# Designing a nanobody against an ArsR family regulator

The target is an ArsR family transcriptional regulator from Oceanospirillales: MNFAEIVTQQQRLLILQMLEQDAAYSHNEGVLQSGLQYMGHAISRDALRASMDWLSDVALITVSEMPGVGKIAKITARGLDVARGLTTVTGVARPQPGA

The starting nanobody, numbered sequentially along its chain, is: QVQLVESGGGLVQPGGSLRLSCAASGFIFSLYIMSWVRQAPGEGFEWVSSILGRNMRFDGDSAKGRFTTSRDDAKNTLYLQMSNLQPEDTGVYYCATGDSIGDPEEYDSWGQGTQVTVSS

Modelled complex:
Amino acid sequence: MNFAEIVTQQQRLLILQMLEQDAAYSHNEGVLQSGLQYMGHAISRDALRASMDWLSDVALITVSEMPGVGKIAKITARGLDVARGLTTVTGVARPQPGA
Amino acid sequence: QVQLVESGGGLVQPGGSLRLSCAASGFIFSLYIMSWVRQAPGEGFEWVSSILGRNMRFDGDSAKGRFTTSRDDAKNTLYLQMSNLQPEDTGVYYCATGDSIGDPEEYDSWGQGTQVTVSS
């Protein structure tokens, strides 16, 4: 697995973790992009959308669109298990224990 | 209607500590990203920190290593623990909410602010 794949799989995990933290289990793409940026992953909106599409294709999130807001991600029950390290999915990094 | 009320500001000596509180009402607090923003005299707004969800914190350069943002969803309260305060930390501290991390121009609800003055 090359470095770009490792970084992409970490970004996917971070998206799931941001969604898991939310009381409504959802965030818009602007929040997810800003969160990734401040966690050391400055990526384009297109790259973020590609990760959201990938996560949706494997049923870890659902994606909807709201006029004026853009894309909204909501984590699924399976996505929650991945974010919490209770299961693994090929293509998503494994959560690290502790700090 | 949304209300955000900051408290805990005051006069402190350099190296001192303060804890700011922001009491929130009129919305479901746990559903919102909460942020601290400050404004020094004659300056623009500077983002201090944001908290996403229970405890996922995002800190601006001024906050790293010295300030800790937290929230208590049961009490509808946002906190900023400040330590090792210096004169350049003097300003009005606002709690705010909006759909953004690190961009005060995107925040749509603001408190009145609480004054922090760091002086010998």
């Amino acid at each position: 697995m090359n470095f770009a794949e490792i970084v992409t799989q970490q970004q996917r995990l971070l998206i799931l973790q941001m969604l898991e933290q939310d009381a409504a289990y959802s965030h818009n793409e602007g929040v997810l992009q800003s969160g990734l940026q401040y966690m050391g992953h400055a990526i384009s909106r297109d790259a973020l959308r590609a990760s959201m599409d990938w996560l949706s294709d494997v049923a870890l999130i659902t994606v909807s669109e709201m006029p004026g807001v853009g894309k909204i991600a909501k984590i699924t029950a399976r996505g929650l298990d991945v974010a919490r390290g209770l299961t693994t999915v090929t293509g998503v990094a494994r959560p690290q224990p502790g700090a | 209607q949304v209300q955000l009320v900051e408290s805990g500001g005051g006069l402190v000596q350099p190296g001192g500590s303060l804890r700011l509180s922001c009491a929130a009402s009129g919305f479901i607090f746990s559903l919102y990203i909460m942020s601290w923003v400050r404004q020094a005299p004659g300056e623009g707004f500077e983002w201090v920190s944001s908290i996403l969800g229970r405890n996922m914190r995002f800190d601006g350069d001024s906050a790293k290593g010295r300030f800790t943002t937290s929230r208590d969803d049961a009490k509808n309260t946002l906190y900023l623990q400040m330590s090792n305060l210096q004169p350049e930390d003097t300003g009005v501290y606002y709690c705010a909410t909006g759909d953004s991390i690190g961009d005060p121009e995107e925040y749509d609800s603001w408190g009145q602010g609480t004054q922090v003055t760091v002086s010998s």

Every structure and binding outcome here comes from prediction, not measurement.

## The CDR2 turn and neighbouring positions

Do the binder mutations p.Arg54Tyr and p.Phe58Leu together leave predicted binding intact? No, they impair it severely. In the starting design, our first running best, Arg54 in CDR2 forms a salt bridge with target Glu20 and a backbone hydrogen bond with target Gln21. Phe58 rests against target Gly35, Tyr38 and Met39. Tyrosine gives up the charge and leucine the aromatic face, so either could be costly. The mutant has no reliable pose to help separate them.

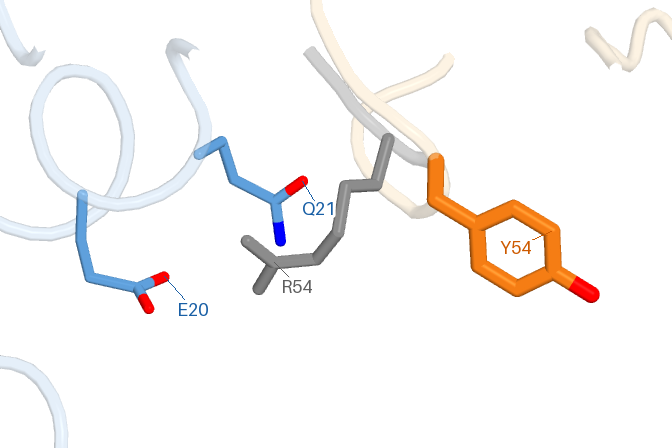
The binder's p.Arg54Tyr, laid onto the earlier pose near target Glu20 and Gln21, with the old side chain gray, the new one orange and target residues blue. In every panel, a dashed line is a polar contact in that particular model; the discussion ignores those that don't recur across predictions.

What is the predicted effect of p.Arg54Leu with p.Asn55Tyr on binding? Negative. Leucine cannot keep the salt bridge to target Glu20, and tyrosine replaces a compact amide that hydrogen-bonds to target Gln21. Losing these polar partners may unsettle CDR2, but the mutant's placement is uncertain and neither mutation can be blamed individually.

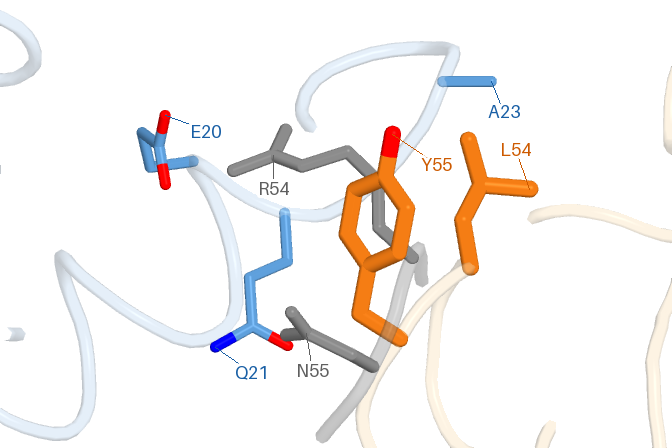
The binder's p.Arg54Leu and p.Asn55Tyr with target Glu20, Gln21 and Ala23.

Is it correct to say that p.Ser30Arg outperforms the running best in predicted binding? No, it underperforms. Ser30 in CDR1 only grazes target Ala23, and the arginine mutant finds no dependable position on the target. A long, charged side chain may be hard to accommodate beside this small nonpolar residue.

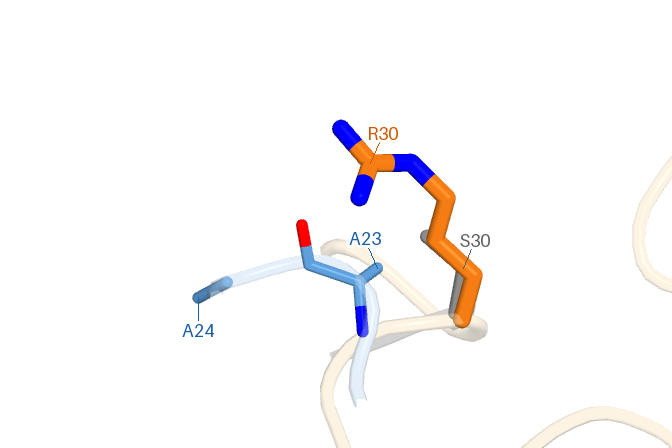
The binder's p.Ser30Arg, laid onto the earlier pose near target Ala23 and Ala24.

In the computational model, do p.Ser30Pro and p.Asn55Tyr tighten or loosen the complex? They loosen it, leaving the pose uncertain. Proline restricts the CDR1 backbone near target Ala23, while tyrosine removes the amide facing target Gln21. Both mutants carrying Tyr55 fall behind, which suggests that asparagine suits this position, although each also has a second mutation.

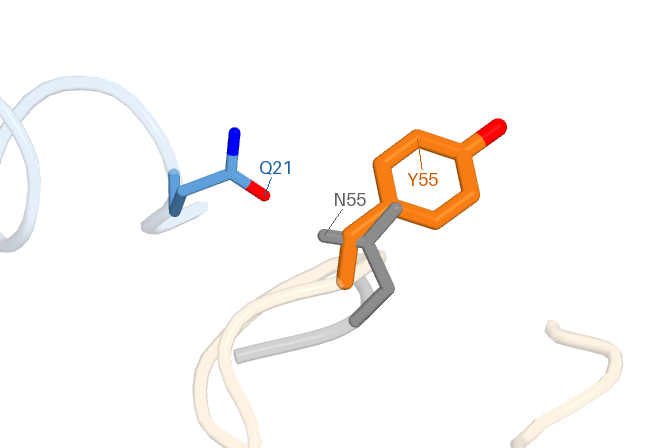
The binder's p.Asn55Tyr with target Gln21.

Does predicted binding survive p.Ser30Arg combined with p.Gly102Asp? Not fully; it is impaired. Ser30 lightly brushes target Ala23, as Gly102 in CDR3 does target Tyr38. The mutant puts a charge at each site and cannot be placed with confidence. Since Arg30 is already unfavorable alone, we learn little about Asp102 except that it provides no rescue.

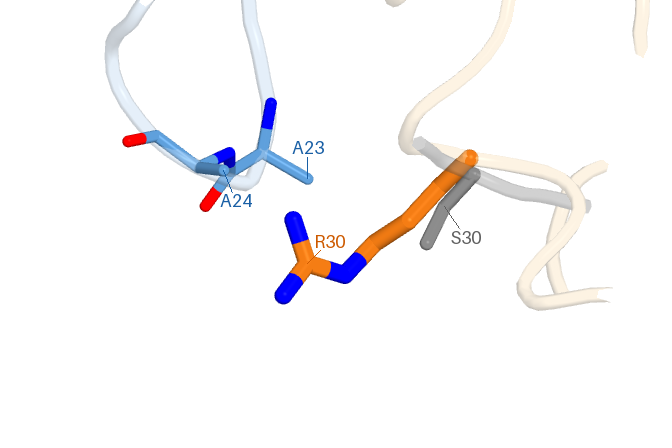
The binder's p.Ser30Arg, laid onto the earlier pose beside target Ala23 and Ala24.

How does p.Gly53Tyr affect predicted binding? Negatively, and by a wide margin. Gly53 makes only glancing contact with target Gln21, but it lies between Leu52 and Arg54, which both engage that residue. No reliable pose emerges with tyrosine. Glycine probably supplies the clearance or backbone freedom that this turn needs.

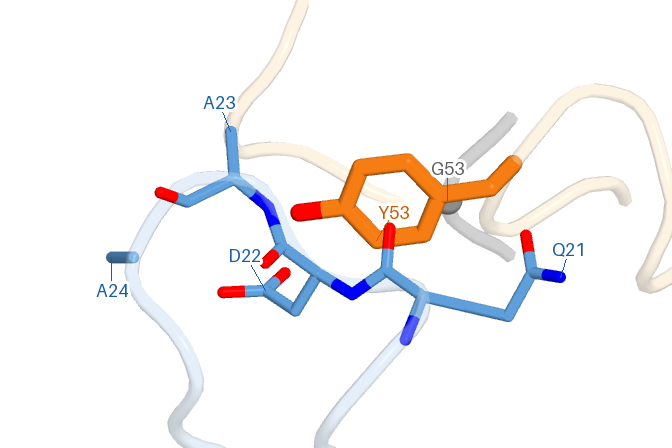
The binder's p.Gly53Tyr, laid onto the earlier pose near target Gln21, Asp22, Ala23 and Ala24.

## The nonpolar contacts around target Val31 and Tyr38

Would it be correct to expect p.Ile33Val to bind better than the running best? No, it is predicted to do far worse. Ile33 in CDR1 sits against Val31 on a target helix. Valine keeps the branching but is one carbon shorter, and the mutant has no well-defined pose. That extra reach may be needed to close the hydrophobic contact.

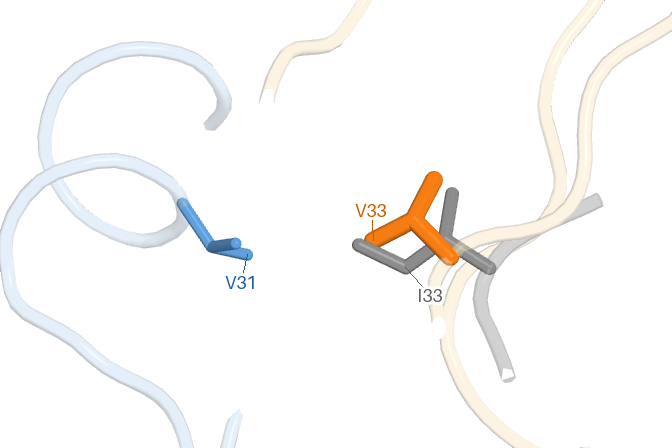
The binder's p.Ile33Val with target Val31.

Do p.Ile33Leu and p.Leu52Phe tighten or loosen the modelled complex? They loosen it greatly. Ile33 meets target Val31, while Leu52 nestles among target Met18, Gln21 and His27. The mutations reshape one side chain and enlarge the other, and the model no longer settles on a pose. Both remain hydrophobic, so poor fit is a plausible cause, though this pair cannot show where.

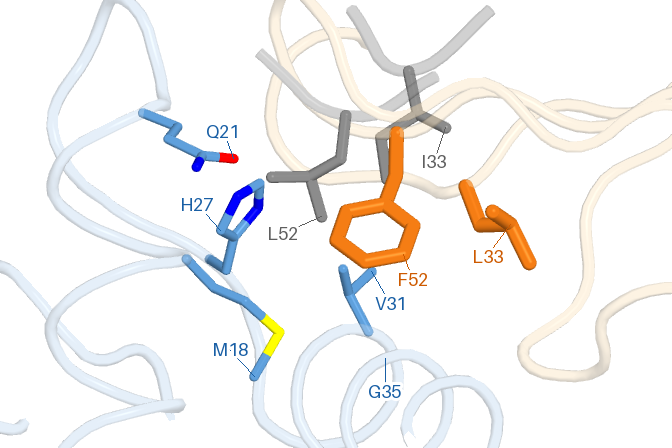
The binder's p.Leu52Phe and p.Ile33Leu with target Met18, Gln21, His27 and Val31.

Do p.Ser100Asn and p.Ile101Val leave predicted binding intact? No, they weaken it sharply. In CDR3, Ser100 just reaches target Val31 and Ile101 leans on the ring of target Tyr38. Asparagine adds polar bulk near a nonpolar residue, and valine offers the ring less surface. Either could be responsible, and the mutant's pose is too uncertain to decide.

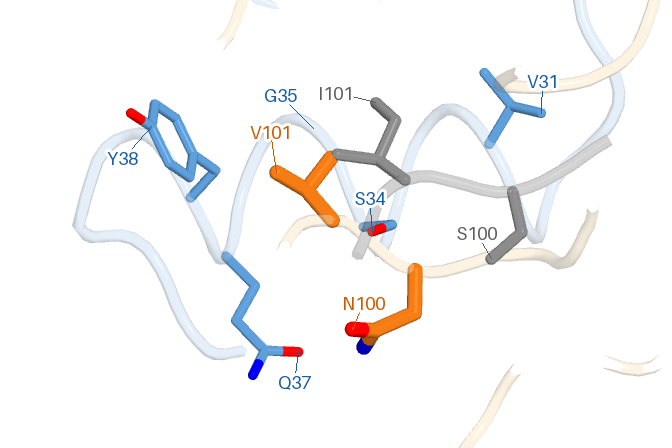
The binder's p.Ile101Val and p.Ser100Asn with target Val31, Ser34 and Tyr38.

What is the predicted effect of p.Ile33Leu alone? Negative, and strongly so. Leucine matches isoleucine in size but branches farther from the backbone, and the fit against target Val31 gives way to an uncertain pose. Alongside the valine result, this suggests that both length and shape matter at position 33. It also means that the earlier loss with Leu33 and Phe52 cannot be pinned on the phenylalanine.

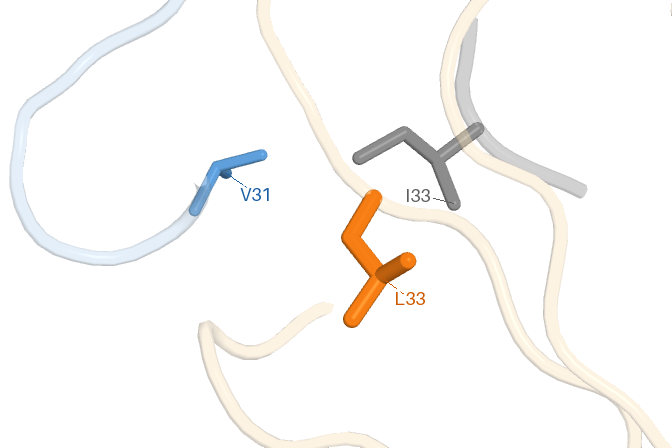
The binder's p.Ile33Leu with target Val31.

## CDR3 and CDR1 near target Asn28

Is it correct to say that p.Asp99Asn outperforms the running best in predicted binding? Yes, by a large margin, and it becomes the running best. Asp99 in CDR3 has only marginal contact with target Asn28 and Val31. Asn99 hydrogen-bonds to target Asn28, lies against target Gly30 and Val31, and makes a backbone hydrogen bond with target Ser34. An amide can donate as well as accept hydrogen bonds, which may help it settle here.

The pose also shifts. Binder Ile28 gains contact with target Met66, and binder Leu31 leaves target Ala23 for Ser26 and His27. The salt bridge from Arg54 to target Glu20 disappears, as does Asn55's side-chain hydrogen bond to target Gln21. The gain therefore probably reflects the new arrangement as a whole.

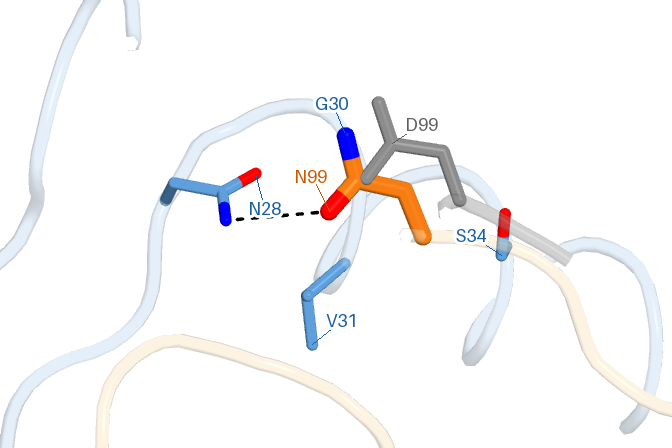
The binder's p.Asp99Asn with target Asn28, Gly30, Val31 and Ser34, the old binder laid onto the new pose.

In the model, does p.Leu31Phe tighten or loosen this new complex? It loosens it. Leu31 fits against target Ser26, His27 and Ile72, with a backbone hydrogen bond to target Asn28. Phe31 keeps Ser26 and Ile72 and reaches target Met66, but it stops packing against His27, and the backbone bond moves from Asn28 to His27. The broad ring seems to fit this patch less well, despite gaining a partner.

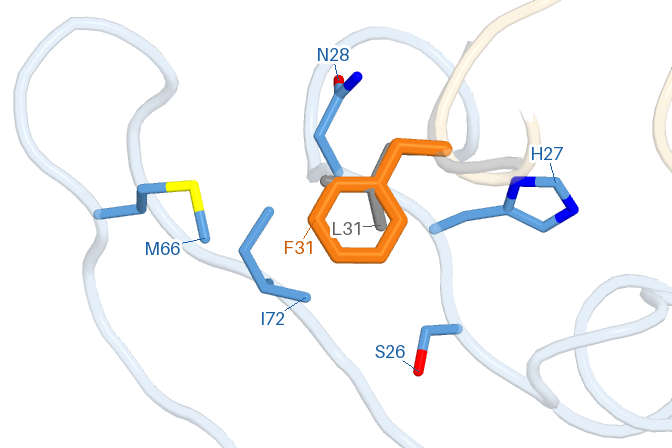
The binder's p.Leu31Phe with target Ser26, His27, Asn28, Met66 and Ile72.

Is predicted binding preserved with p.Ile28Val and p.Ile33Val? No, it drops steeply. The mutations shorten the CDR1 side chains that meet target Met66 and Val31, respectively, and no trustworthy pose remains. Val33 alone was very damaging in the starting design and may be so again, leaving the effect of Val28 unknown.

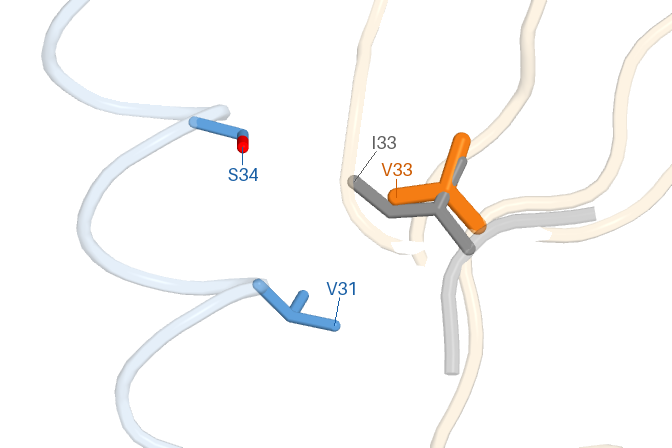
The binder's p.Ile33Val with target Val31 and Ser34.

## The base of CDR3

What does p.Asp108Ala do to predicted binding? Harm, and a great deal of it. Neither Asp108 nor its replacement has lasting contact with the target, yet Leu52, Arg54 and Asn55 in CDR2 lose their backbone hydrogen bonds with target Gln21. The effect appears indirect, and the contacts do not show how it travels from CDR3.

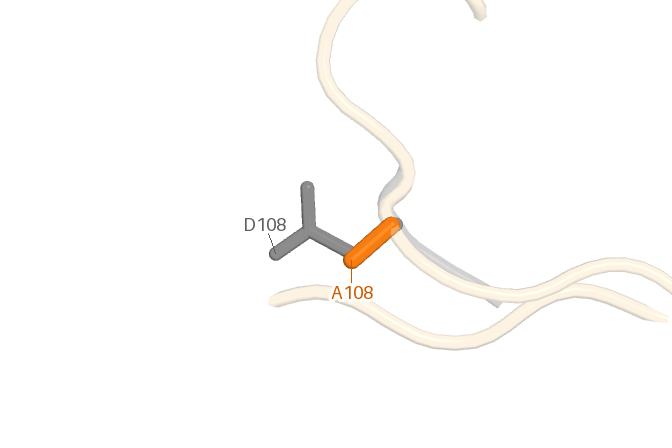
The binder's p.Asp108Ala, with no target residue close enough to draw.

Is it correct to say that p.Tyr107Phe beats the running best in predicted binding? Yes, and it joins Asn99 in the new running best. The mutation removes a hydroxyl group and keeps the aromatic ring. Neither side chain touches the target consistently, so the contacts do not explain the gain. A change in how CDR3 sits on the nanobody is one possibility.

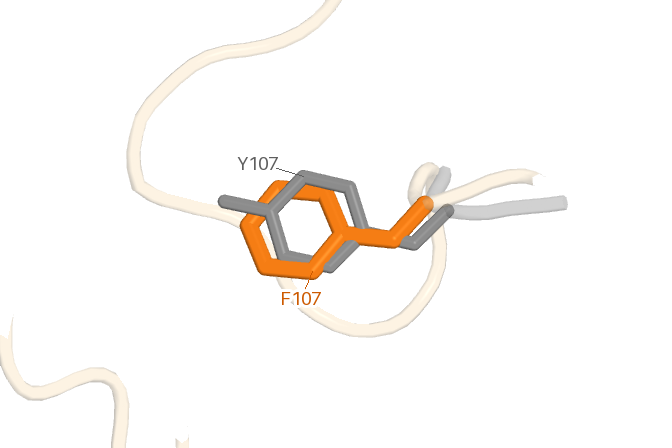
The binder's p.Tyr107Phe, with no target residue near enough to show.

Do p.Asn99Glu and p.Asp108Ala together tighten or loosen the modelled complex? They tighten it, and both are carried forward alongside Phe107. Glu99 retains the contacts of Asn99: a hydrogen bond to target Asn28, packing against target Gly30 and Val31, and a backbone hydrogen bond with target Ser34. Ala108 stays clear of the target. Binder Ser30 and Leu31 lose their backbone hydrogen bonds with target His27 and Asn28, respectively, so the contacts offer no clear reason for the improvement.

A negative charge is evidently acceptable at position 99, and glutamate's greater reach may let it do what aspartate did not. Ala108, so costly earlier, now accompanies both Glu99 and Phe107. Its effect may depend on those residues, or Glu99 may outweigh it; neither new mutation can be credited alone.

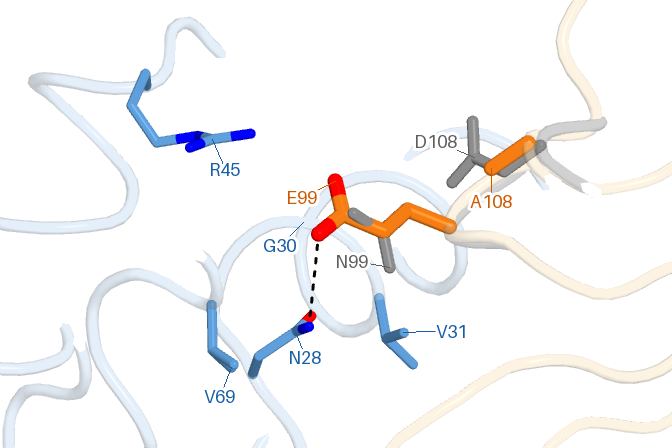
The binder's p.Asn99Glu and p.Asp108Ala with target Asn28, Gly30, Val31, Arg45 and Val69.

## CDR2 beside target Gln21

Does p.Gly53Pro leave predicted binding intact? No, it impairs it badly. Gly53 now skims target Gln21, Asp22 and His27, and the proline mutant has no dependable pose. Proline adds bulk, restricts the backbone and removes its amide hydrogen. As with tyrosine, the likely lesson is that this turn needs glycine's small size or flexibility.

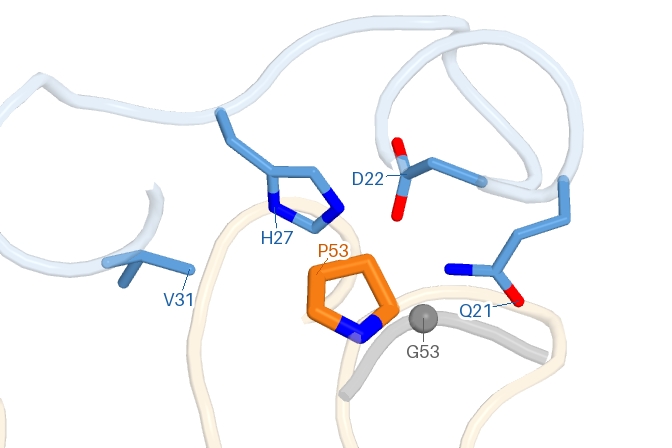
The binder's p.Gly53Pro, laid onto the earlier pose near target Gln21, Asp22, His27 and Val31.

What is the predicted effect of p.Leu52Val? Negative, and the loss is large. Leu52 spans target Met18, His27 and Val31 and forms a backbone hydrogen bond with target Gln21. The valine mutant cannot be placed reliably. Being shorter and branched next to the backbone, valine probably fails to fill the same space.

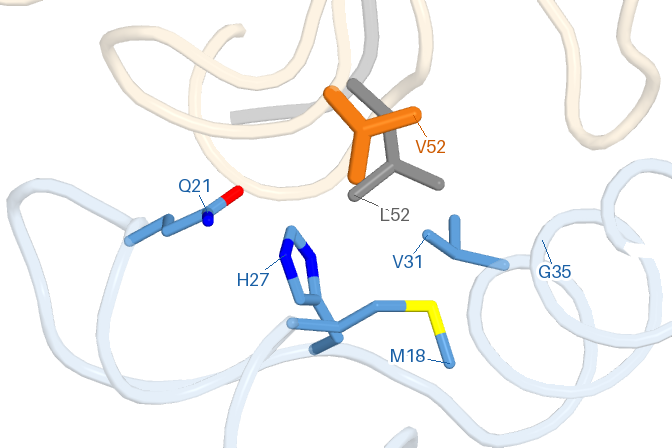
The binder's p.Leu52Val with target Met18, Gln21, His27 and Val31.

## What this target wants

The best design overall carries p.Asp99Glu, p.Tyr107Phe and p.Asp108Ala. It has a confidently modelled interface and is predicted to bind far better than the starting nanobody.

Its sequence is: QVQLVESGGGLVQPGGSLRLSCAASGFIFSLYIMSWVRQAPGEGFEWVSSILGRNMRFDGDSAKGRFTTSRDDAKNTLYLQMSNLQPEDTGVYYCATGESIGDPEEFASWGQGTQVTVSS

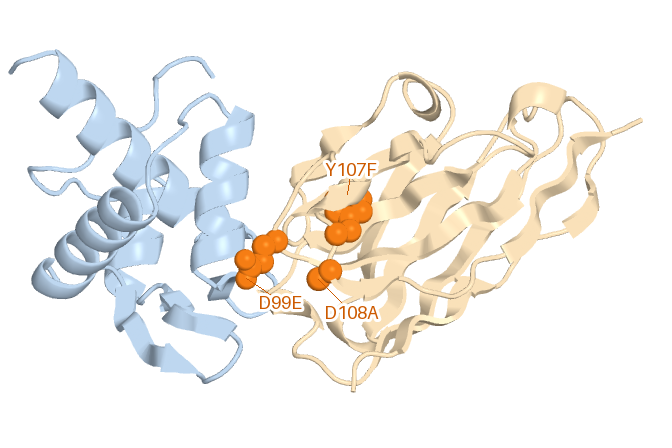
The whole final complex, with the target pale blue, the binder pale orange and side chains that differ from the start as orange spheres.

The predictions favor closely fitted aliphatic side chains in the binder: Ile33 against target Val31, Leu52 among target Met18, His27 and Val31, and Leu31 against target Ser26, His27 and Ile72. Around them, Ile28 meets target Met66, Met56 covers target Gln17, Met18 and Gln21, and Phe58 and Ile101 contact target Tyr38, although these are not tested individually.

For polar contacts, the predictions favor asparagine or glutamate at binder position 99, reaching target Asn28, and a CDR2 turn that keeps Gly53 and its backbone hydrogen bonds with target Gln21. The starting salt bridge to target Glu20 appears dispensable. Away from the target, they favor Phe107, while Ala108 is supported only together with Glu99 and Phe107.

They argue against shortening or reshaping Ile33, shortening Leu52, enlarging Leu31, replacing Gly53, and placing arginine at position 30 of the starting design. On this surface, even a conservative hydrophobic swap can cost much of the predicted binding.